The target is a transposase from Pseudomonadota.

Target sequence: MLRPTGWWLAVKPIDLRCGMDRLLVLVQTQFGRDGFDGAAYAFRNRSGTRLKVLCADAQGVWLCTRRLHRGQFVWPRAGAELFTVSTEQFEWLIAGVDWQRLSARIEDVPRLV

Starting binder sequence: NSDDEFEIEGPHGHPLSENGAGIARGLLSMGYKSGVKSVRITQYDPDNLDDYLIIDLTREELKEVQSEEKFNELKDELDKWIDERNQ

Backbone model:
């Protein structure tokens, strides 16, 4: 099963009233990345109730939009401009699960020994 | 119920790359696991935006495409539609 080359979360919220062209420009200008590298770039609105996922490569562009009726997507705090996650973490994020709490438990247990 | 739907746009002008197919399958799986009740996929002809394909998946169809076989049938339908426009 093939996966994107990576899953990246744009840490700062943006105005999601834009299409794939504006998001590609954002990836290029804000993050200094080509945007056609086959990675998935996820963006959220300020309230955390909407999310767009951009993936582009030489063959095409995908844009997925998801809106939560209730609750907010759990998102990394400020620090870096982009935050990388695993496929499993991204699945939890999409489902509205507190993936940071679950990931911290998994990652931290071996270190305490 | 509209909050439980994915709206997927693309691929534009080309069949799904291996990476794009992986993302699409992952998003469909994530939607199913999160309780999404339907998915709409919209695919435009990049040379004629009035020409488009809409595929609406019910929750039962979304469950079916979790299998690799059913997902590949969906992918083939999307790819075929684009290939016909790139002729």
């Amino acid at each position: 099963m093939l996966r994107p080359t990576g899953w990246w979360l744009a840490v700062k919220p943006i105005d999601l009233r834009c299409g794939m062209d504006r998001l590609l420009v954002l990836v290029q200008t804000q993050f200094g990345r080509d945007g056609f590298d086959g990675a998935a770039y996820a963006f959220r609105n300020r309230s955390g109730t909407r999310l767009k996922v951009l993936c582009a490569d030489a063959q095409g562009v995908w844009l997925c939009t998801r809106r939560l009726h209730r609750g907010q997507f759990v998102w990394p705090r400020a620090g870096a401009e982009l935050f990388t996650v695993s496929t499993e973490q991204f699945e939890w994020l999409i489902a509205g699960v507190d993936w940071q709490r679950l990931s911290a438990r998994i990652e931290d247990v071996p270190r305490l020994v | 119920n509209s909050d439980d739907e994915f709206e997927i746009e693309g691929p534009h002008g080309h069949p799904l790359s291996e990476n794009g197919a992986g993302i699409a399958r992952g998003l469909l799986s994530m939607g199913y696991k999160s309780g999404v009740k339907s998915v709409r996929i919209t695919q435009y002809d990049p040379d004629n935006l009035d020409d488009y394909l809409i595929i609406d998946l019910t929750r039962e169809e979304l469950k079916e495409v979790q299998s690799e076989e059913k997902f590949n049938e969906l992918k083939d339908e999307l790819d075929k539609w684009i290939d016909e426009r790139n002729q």

All structures and binding effects described here are computed predictions, and none has been measured.

Does leucine in place of the binder's Gly26 compromise binding?

Prediction: No, binding is intact. Gly26, in the binder's first helix, has no steady contact with the target, whereas leucine reaches the target's Arg3 and Trp7. The added contact brings no clear benefit, so the starting design remains the parent, the best design so far and the one on which each mutation is made.

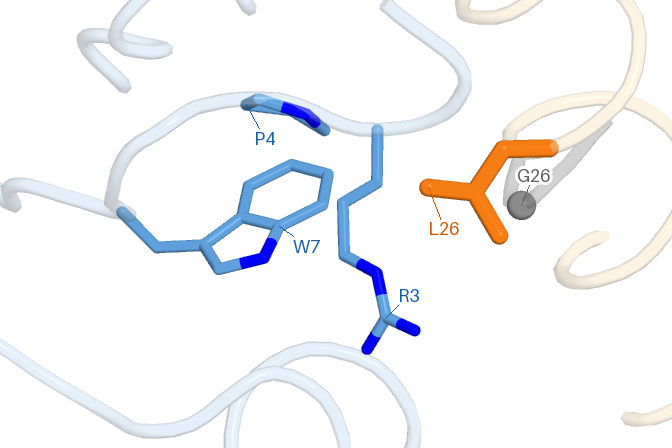
Leucine (orange) in place of the binder's Gly26 (gray), with the target's Arg3, Pro4 and Trp7 in blue. Here and below, any dashes link polar atoms that lie close in one sampled model; some don't hold up in repeat predictions, and the text doesn't count them.

Is binding worse or better with isoleucine in place of the binder's Met30?

Prediction: Neither; it is about the same. Both side chains sit against the target's Trp7, Phe90, Glu91 and Ile94, which suggests that this largely hydrophobic patch accepts either a flexible or a branched nonpolar residue from the helix. Methionine stays.

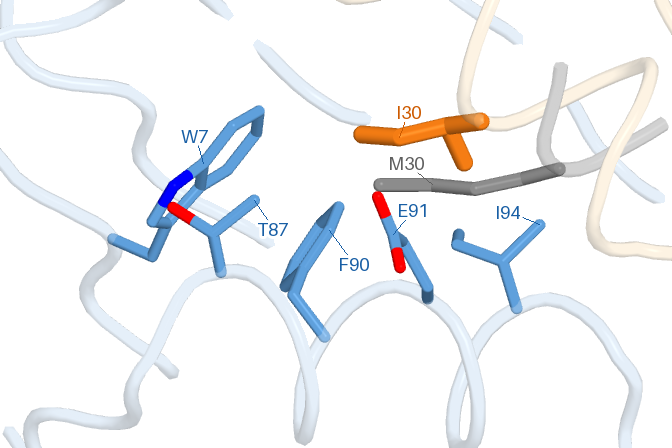
Isoleucine in place of Met30, with the target's Trp7, Phe90, Glu91 and Ile94.

Is isoleucine in place of the binder's Glu18 something I'd regret ordering?

Prediction: Probably; binding gets worse. Glu18 lies at the start of the helix against the target's Leu2, and with isoleucine the binder cannot be placed reliably. The position may prefer a long polar side chain, but there are no dependable new contacts to confirm that. The mutation is dropped.

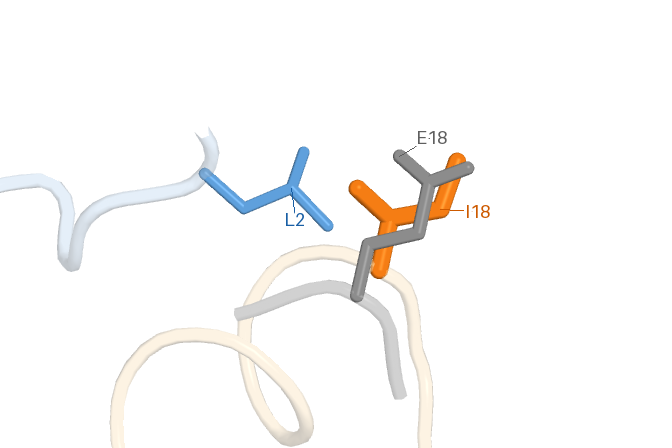
Isoleucine in place of Glu18, with the target's Leu2.

Does asparagine in place of the binder's Gly10 weaken binding?

Prediction: No, binding holds. Gly10, in the binder's first strand, only grazes the target's Val61 and Trp62. Asparagine rests on Trp62, while the binder's neighboring Pro11 leaves that ring for the target's Met20. This looks like an even trade, and the parent is unchanged.

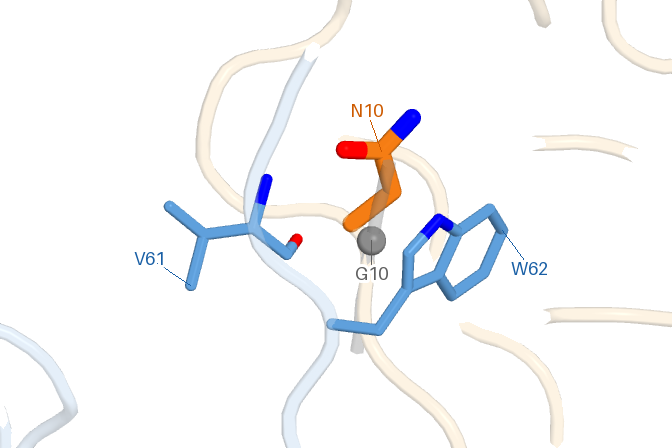
Asparagine in place of Gly10, with the target's Val61 and Trp62.

Is binding worse or better with tyrosine in place of the binder's Leu16?

Prediction: Neither; it is essentially unchanged. Leucine leans on the target's Trp62 from a loop, but tyrosine finds no lasting partner. New hydrogen bonds, from the binder's His12 and Ser34 to the backbone of the target's Val61 and Glu91 respectively, may offset the loss. Leucine is retained.

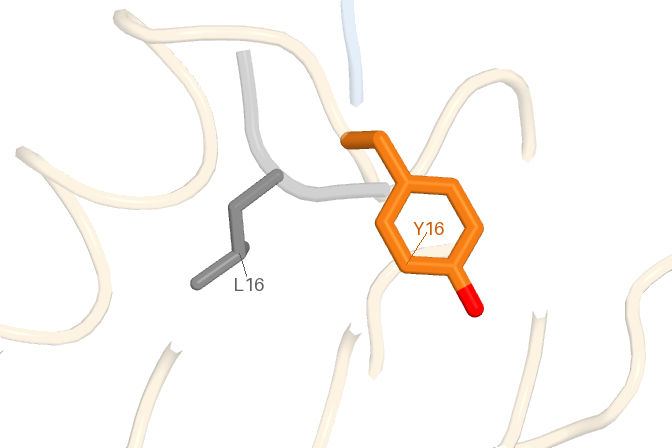
Tyrosine in place of Leu16, with the old binder laid onto the new pose and no target residue near enough to draw.

Would I regret ordering lysine in place of the binder's Glu18?

Prediction: Not really; binding stays about level. Lysine touches the target's Leu2 just as glutamate does. Since reversing the charge is tolerated and isoleucine is not, a flexible, polar, helix-friendly side chain probably matters more here than the sign of its charge. The parent keeps glutamate.

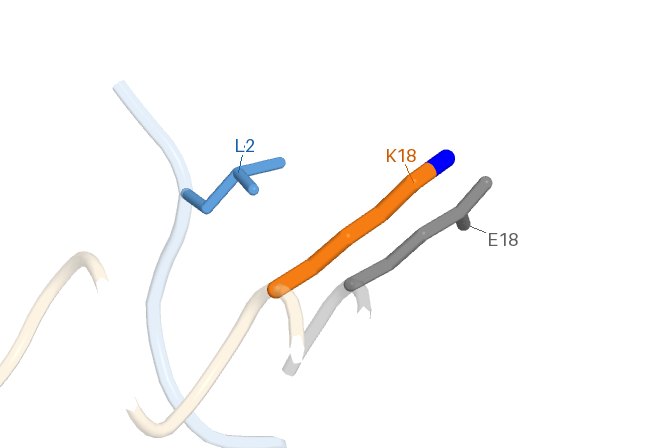
Lysine in place of Glu18, with the target's Leu2.

Does alanine in place of the binder's Lys33 compromise binding?

Prediction: No, binding is preserved. Lys33 forms a salt bridge from the helix to the target's Glu91, which alanine hardly reaches. The bridge apparently contributes little, as is common when water competes for both charges. With nothing gained, lysine stays.

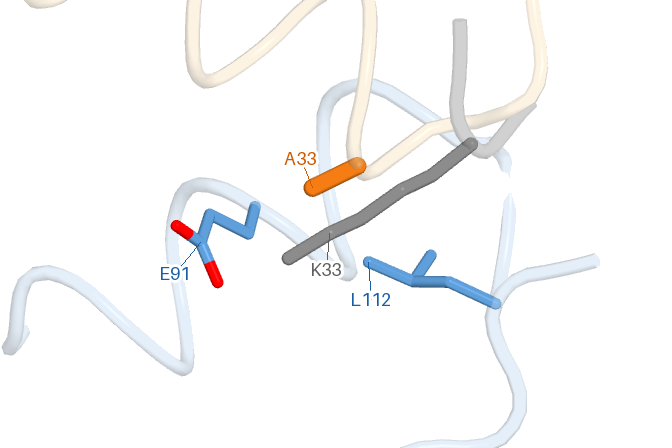
Alanine in place of Lys33, with the target's Glu91 and Leu112.

Is binding worse or better with aspartate in place of the binder's Ser34?

Prediction: Worse. This helix serine fits against the target's Ala95, and with aspartate no trustworthy arrangement of the complex emerges. A larger, charged group may be hard to accommodate beside that nonpolar residue. Serine is kept.

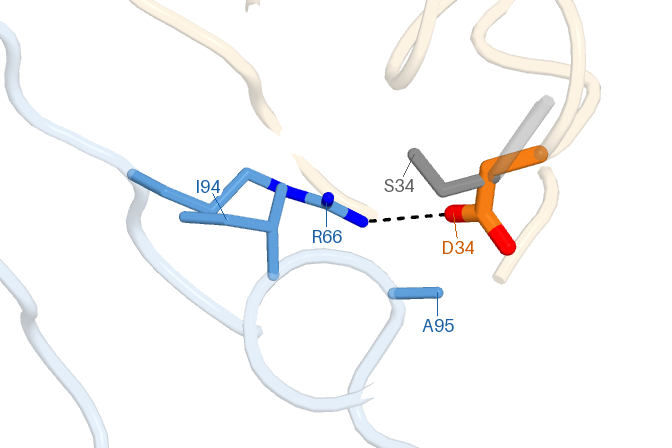
Aspartate in place of Ser34, with the target's Arg66, Ile94 and Ala95.

Is histidine in place of the binder's Leu27 a mutation I'd regret ordering?

Prediction: Probably; binding weakens. Leu27 extends from the helix onto the target's Cys64, and histidine leaves the binder's position uncertain. A likely reason is that a polar ring substitutes poorly for leucine in a hydrophobic contact. The parent stands.

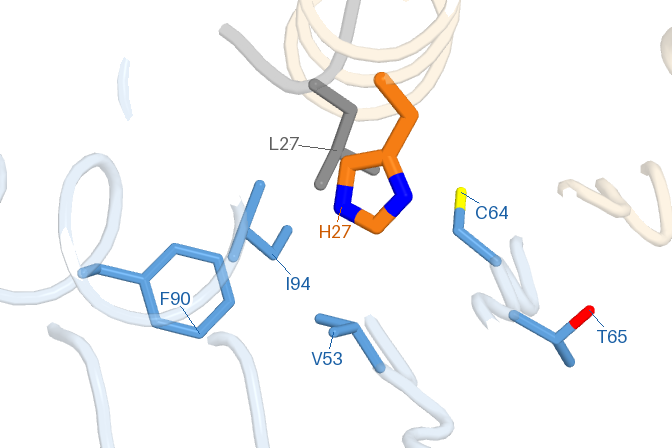
Histidine in place of Leu27, with the target's Val53, Cys64, Phe90 and Ile94.

Does tryptophan in place of the binder's Glu5 harm binding?

Prediction: No, binding is much the same. Glu5, early in the first strand, merely brushes the target's Thr65 and Arg66. Tryptophan brushes these and Arg67 without settling against any of them, so its large ring seems to go unused. It is not carried forward.

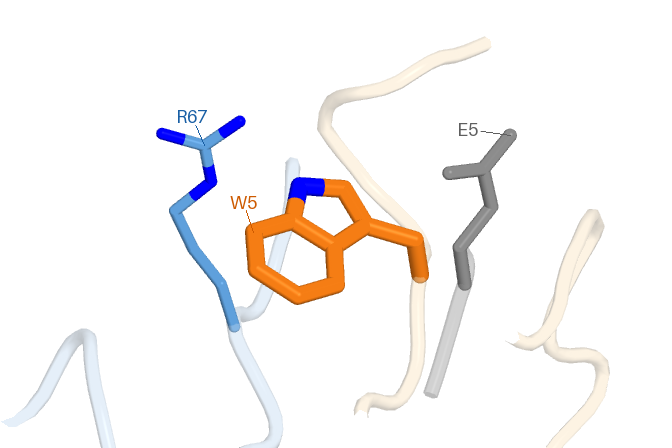
Tryptophan in place of Glu5, with the target's Arg67.

Is binding worse or better with tyrosine in place of the binder's Glu9?

Prediction: Neither, though with some doubt. In the first strand, Glu9 pairs with the target's Leu63 through a backbone hydrogen bond, which in principle survives a change of side chain. The tyrosine variant cannot be placed with confidence, however, so its contacts cannot explain the tie. Glutamate remains.

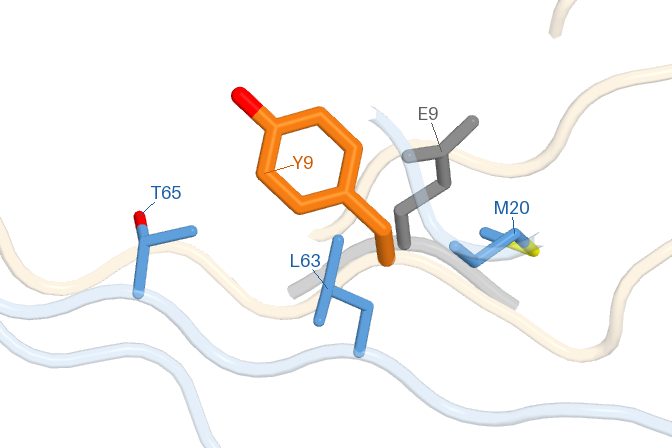
Tyrosine in place of Glu9, with the target's Met20, Leu63 and Thr65.

Would I regret ordering leucine in place of the binder's Ala24?

Prediction: No, it improves binding. Both residues face the target's Trp62 from the helix. The partner is the same, but the longer hydrophobic side chain plausibly covers the ring better than a methyl group can. The Leu24 design becomes the parent.

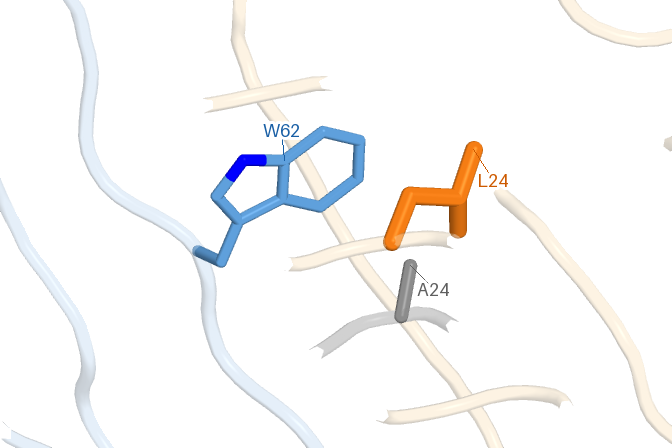
Leucine in place of Ala24, with the target's Trp62.

Does tyrosine in place of the binder's Ser34 compromise binding?

Prediction: Yes, severely. In the new parent, Ser34 nestles against the target's Ile94 and Ala95. With tyrosine the binder has no well-defined place on the target, perhaps because the ring needs more room than this spot offers. The mutation is discarded.

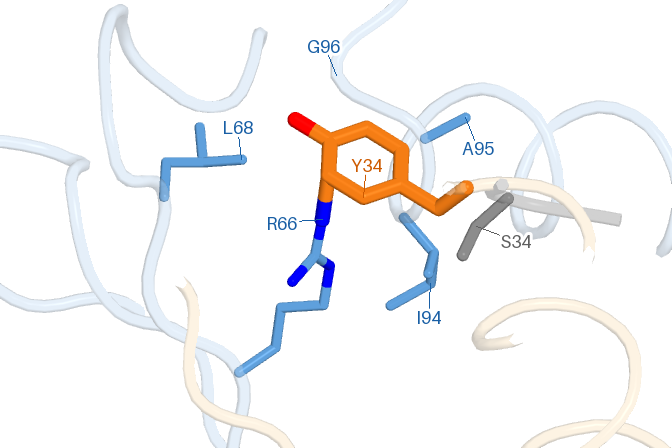
Tyrosine in place of Ser34, with the target's Arg66, Leu68, Ile94 and Ala95.

Is binding worse or better with tryptophan in place of the binder's Ser34?

Prediction: Worse. Serine's fit against the target's Ile94 and Ala95 again gives way to an uncertain complex. Crowding is a reasonable guess, although size cannot be the whole story, since the smaller tyrosine fares worse still. Serine stays.

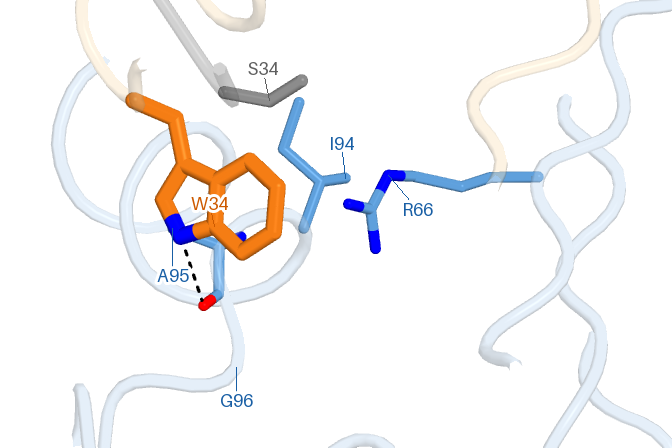
Tryptophan in place of Ser34, with the target's Arg66, Ile94, Ala95 and Gly96.

Is aspartate in place of the binder's Gly22 something I'd regret ordering?

Prediction: Not really; binding is about unchanged. This helix glycine skims the target's Arg3, and aspartate is just as loosely associated with the target's Met1 and Leu2. The position seems to lie at the rim of the interface, where a charge costs little. The parent carries over to the next round.

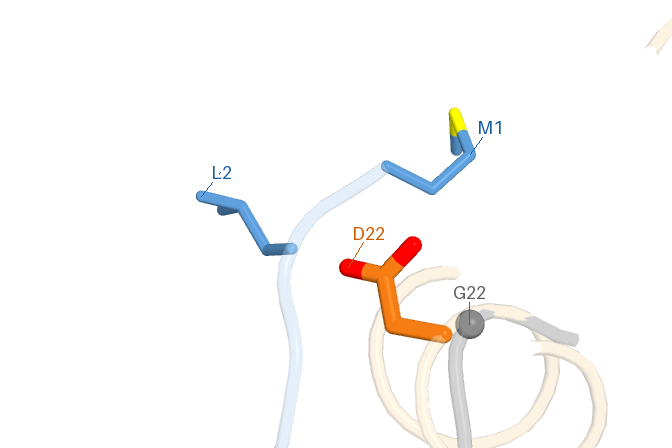
Aspartate in place of Gly22, with the target's Met1 and Leu2.

Does tryptophan in place of the binder's Pro11 compromise binding?

Prediction: It doesn't; it strengthens it greatly. Pro11, in the first strand, rests on the target's Trp62. Tryptophan instead lies against the target's Met20, Val61 and Leu63 and makes a backbone hydrogen bond with Val61. The binder's Glu9 and His12 give up their contact with Met20, and His12 settles against the target's Gly60, Val61 and Trp62.

The gain probably has two sources: a broad ring covers a hydrophobic patch, and removing proline, which lacks a backbone NH, lets the strands pair more fully. This design, with both Trp11 and Leu24, becomes the parent.

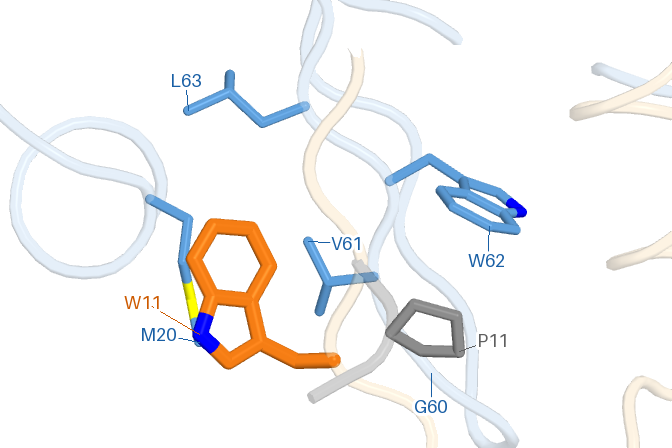
Tryptophan in place of Pro11, with the target's Met20, Gly60, Val61, Trp62 and Leu63.

On this parent, is binding worse or better with tryptophan in place of the binder's Ser34?

Prediction: Worse. Serine touches the target's Ala95, while tryptophan also reaches the target's Arg66 and Ile94. Meanwhile the binder's Phe6 loses its own contact with Ile94, suggesting that the new ring disturbs existing packing. Touching more of the target need not mean a better fit, and serine is kept.

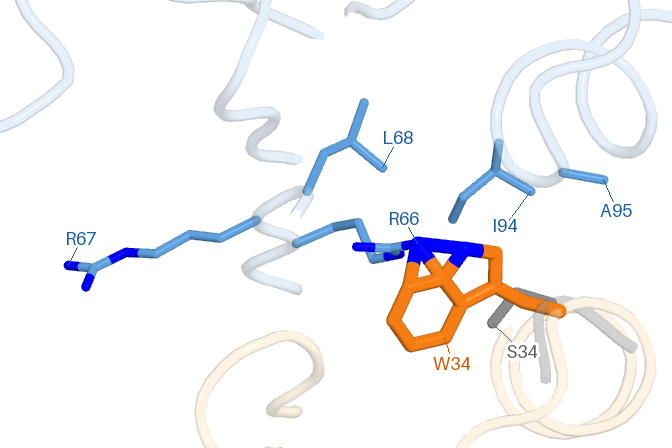
Tryptophan in place of Ser34, with the target's Arg66, Arg67, Leu68, Ile94 and Ala95.

The best design of the series carries tryptophan in place of Pro11 and leucine in place of Ala24. It is predicted to bind far better than the starting design, and its interface is modelled with confidence.

Final binder sequence: NSDDEFEIEGWHGHPLSENGAGILRGLLSMGYKSGVKSVRITQYDPDNLDDYLIIDLTREELKEVQSEEKFNELKDELDKWIDERNQ

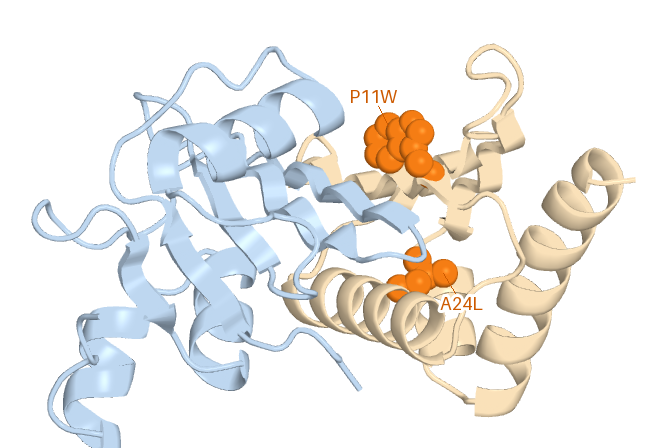
The whole final complex, with the target in pale blue, the binder in pale orange and the side chains that differ from the start as orange spheres.

Against this target, the predictions favor a binder that pairs a strand with the target's own and lays a helix alongside. The backbones of the binder's Glu5, Glu7, Glu9 and Trp11 bond to the target's Arg67, Thr65, Leu63 and Val61. At binder position 11, a large aromatic residue that covers the target's Met20, Val61 and Leu63 is much preferred to proline. The target's Trp62 is a hub, surrounded by the binder's Ile8, His12, Leu16, Ile23 and Leu24.

Along the binder's helix, the predictions favor leucine over alanine at position 24, leucine at 27 against the target's Cys64, methionine or isoleucine at 30, and a small serine at 34. They argue against aspartate or bulky aromatic rings at 34, histidine at 27, and isoleucine at 18, where a long polar residue of either charge serves. The larger side chains tried at binder positions 5, 10, 22 and 26, like the salt bridge from position 33, make little difference to predicted binding.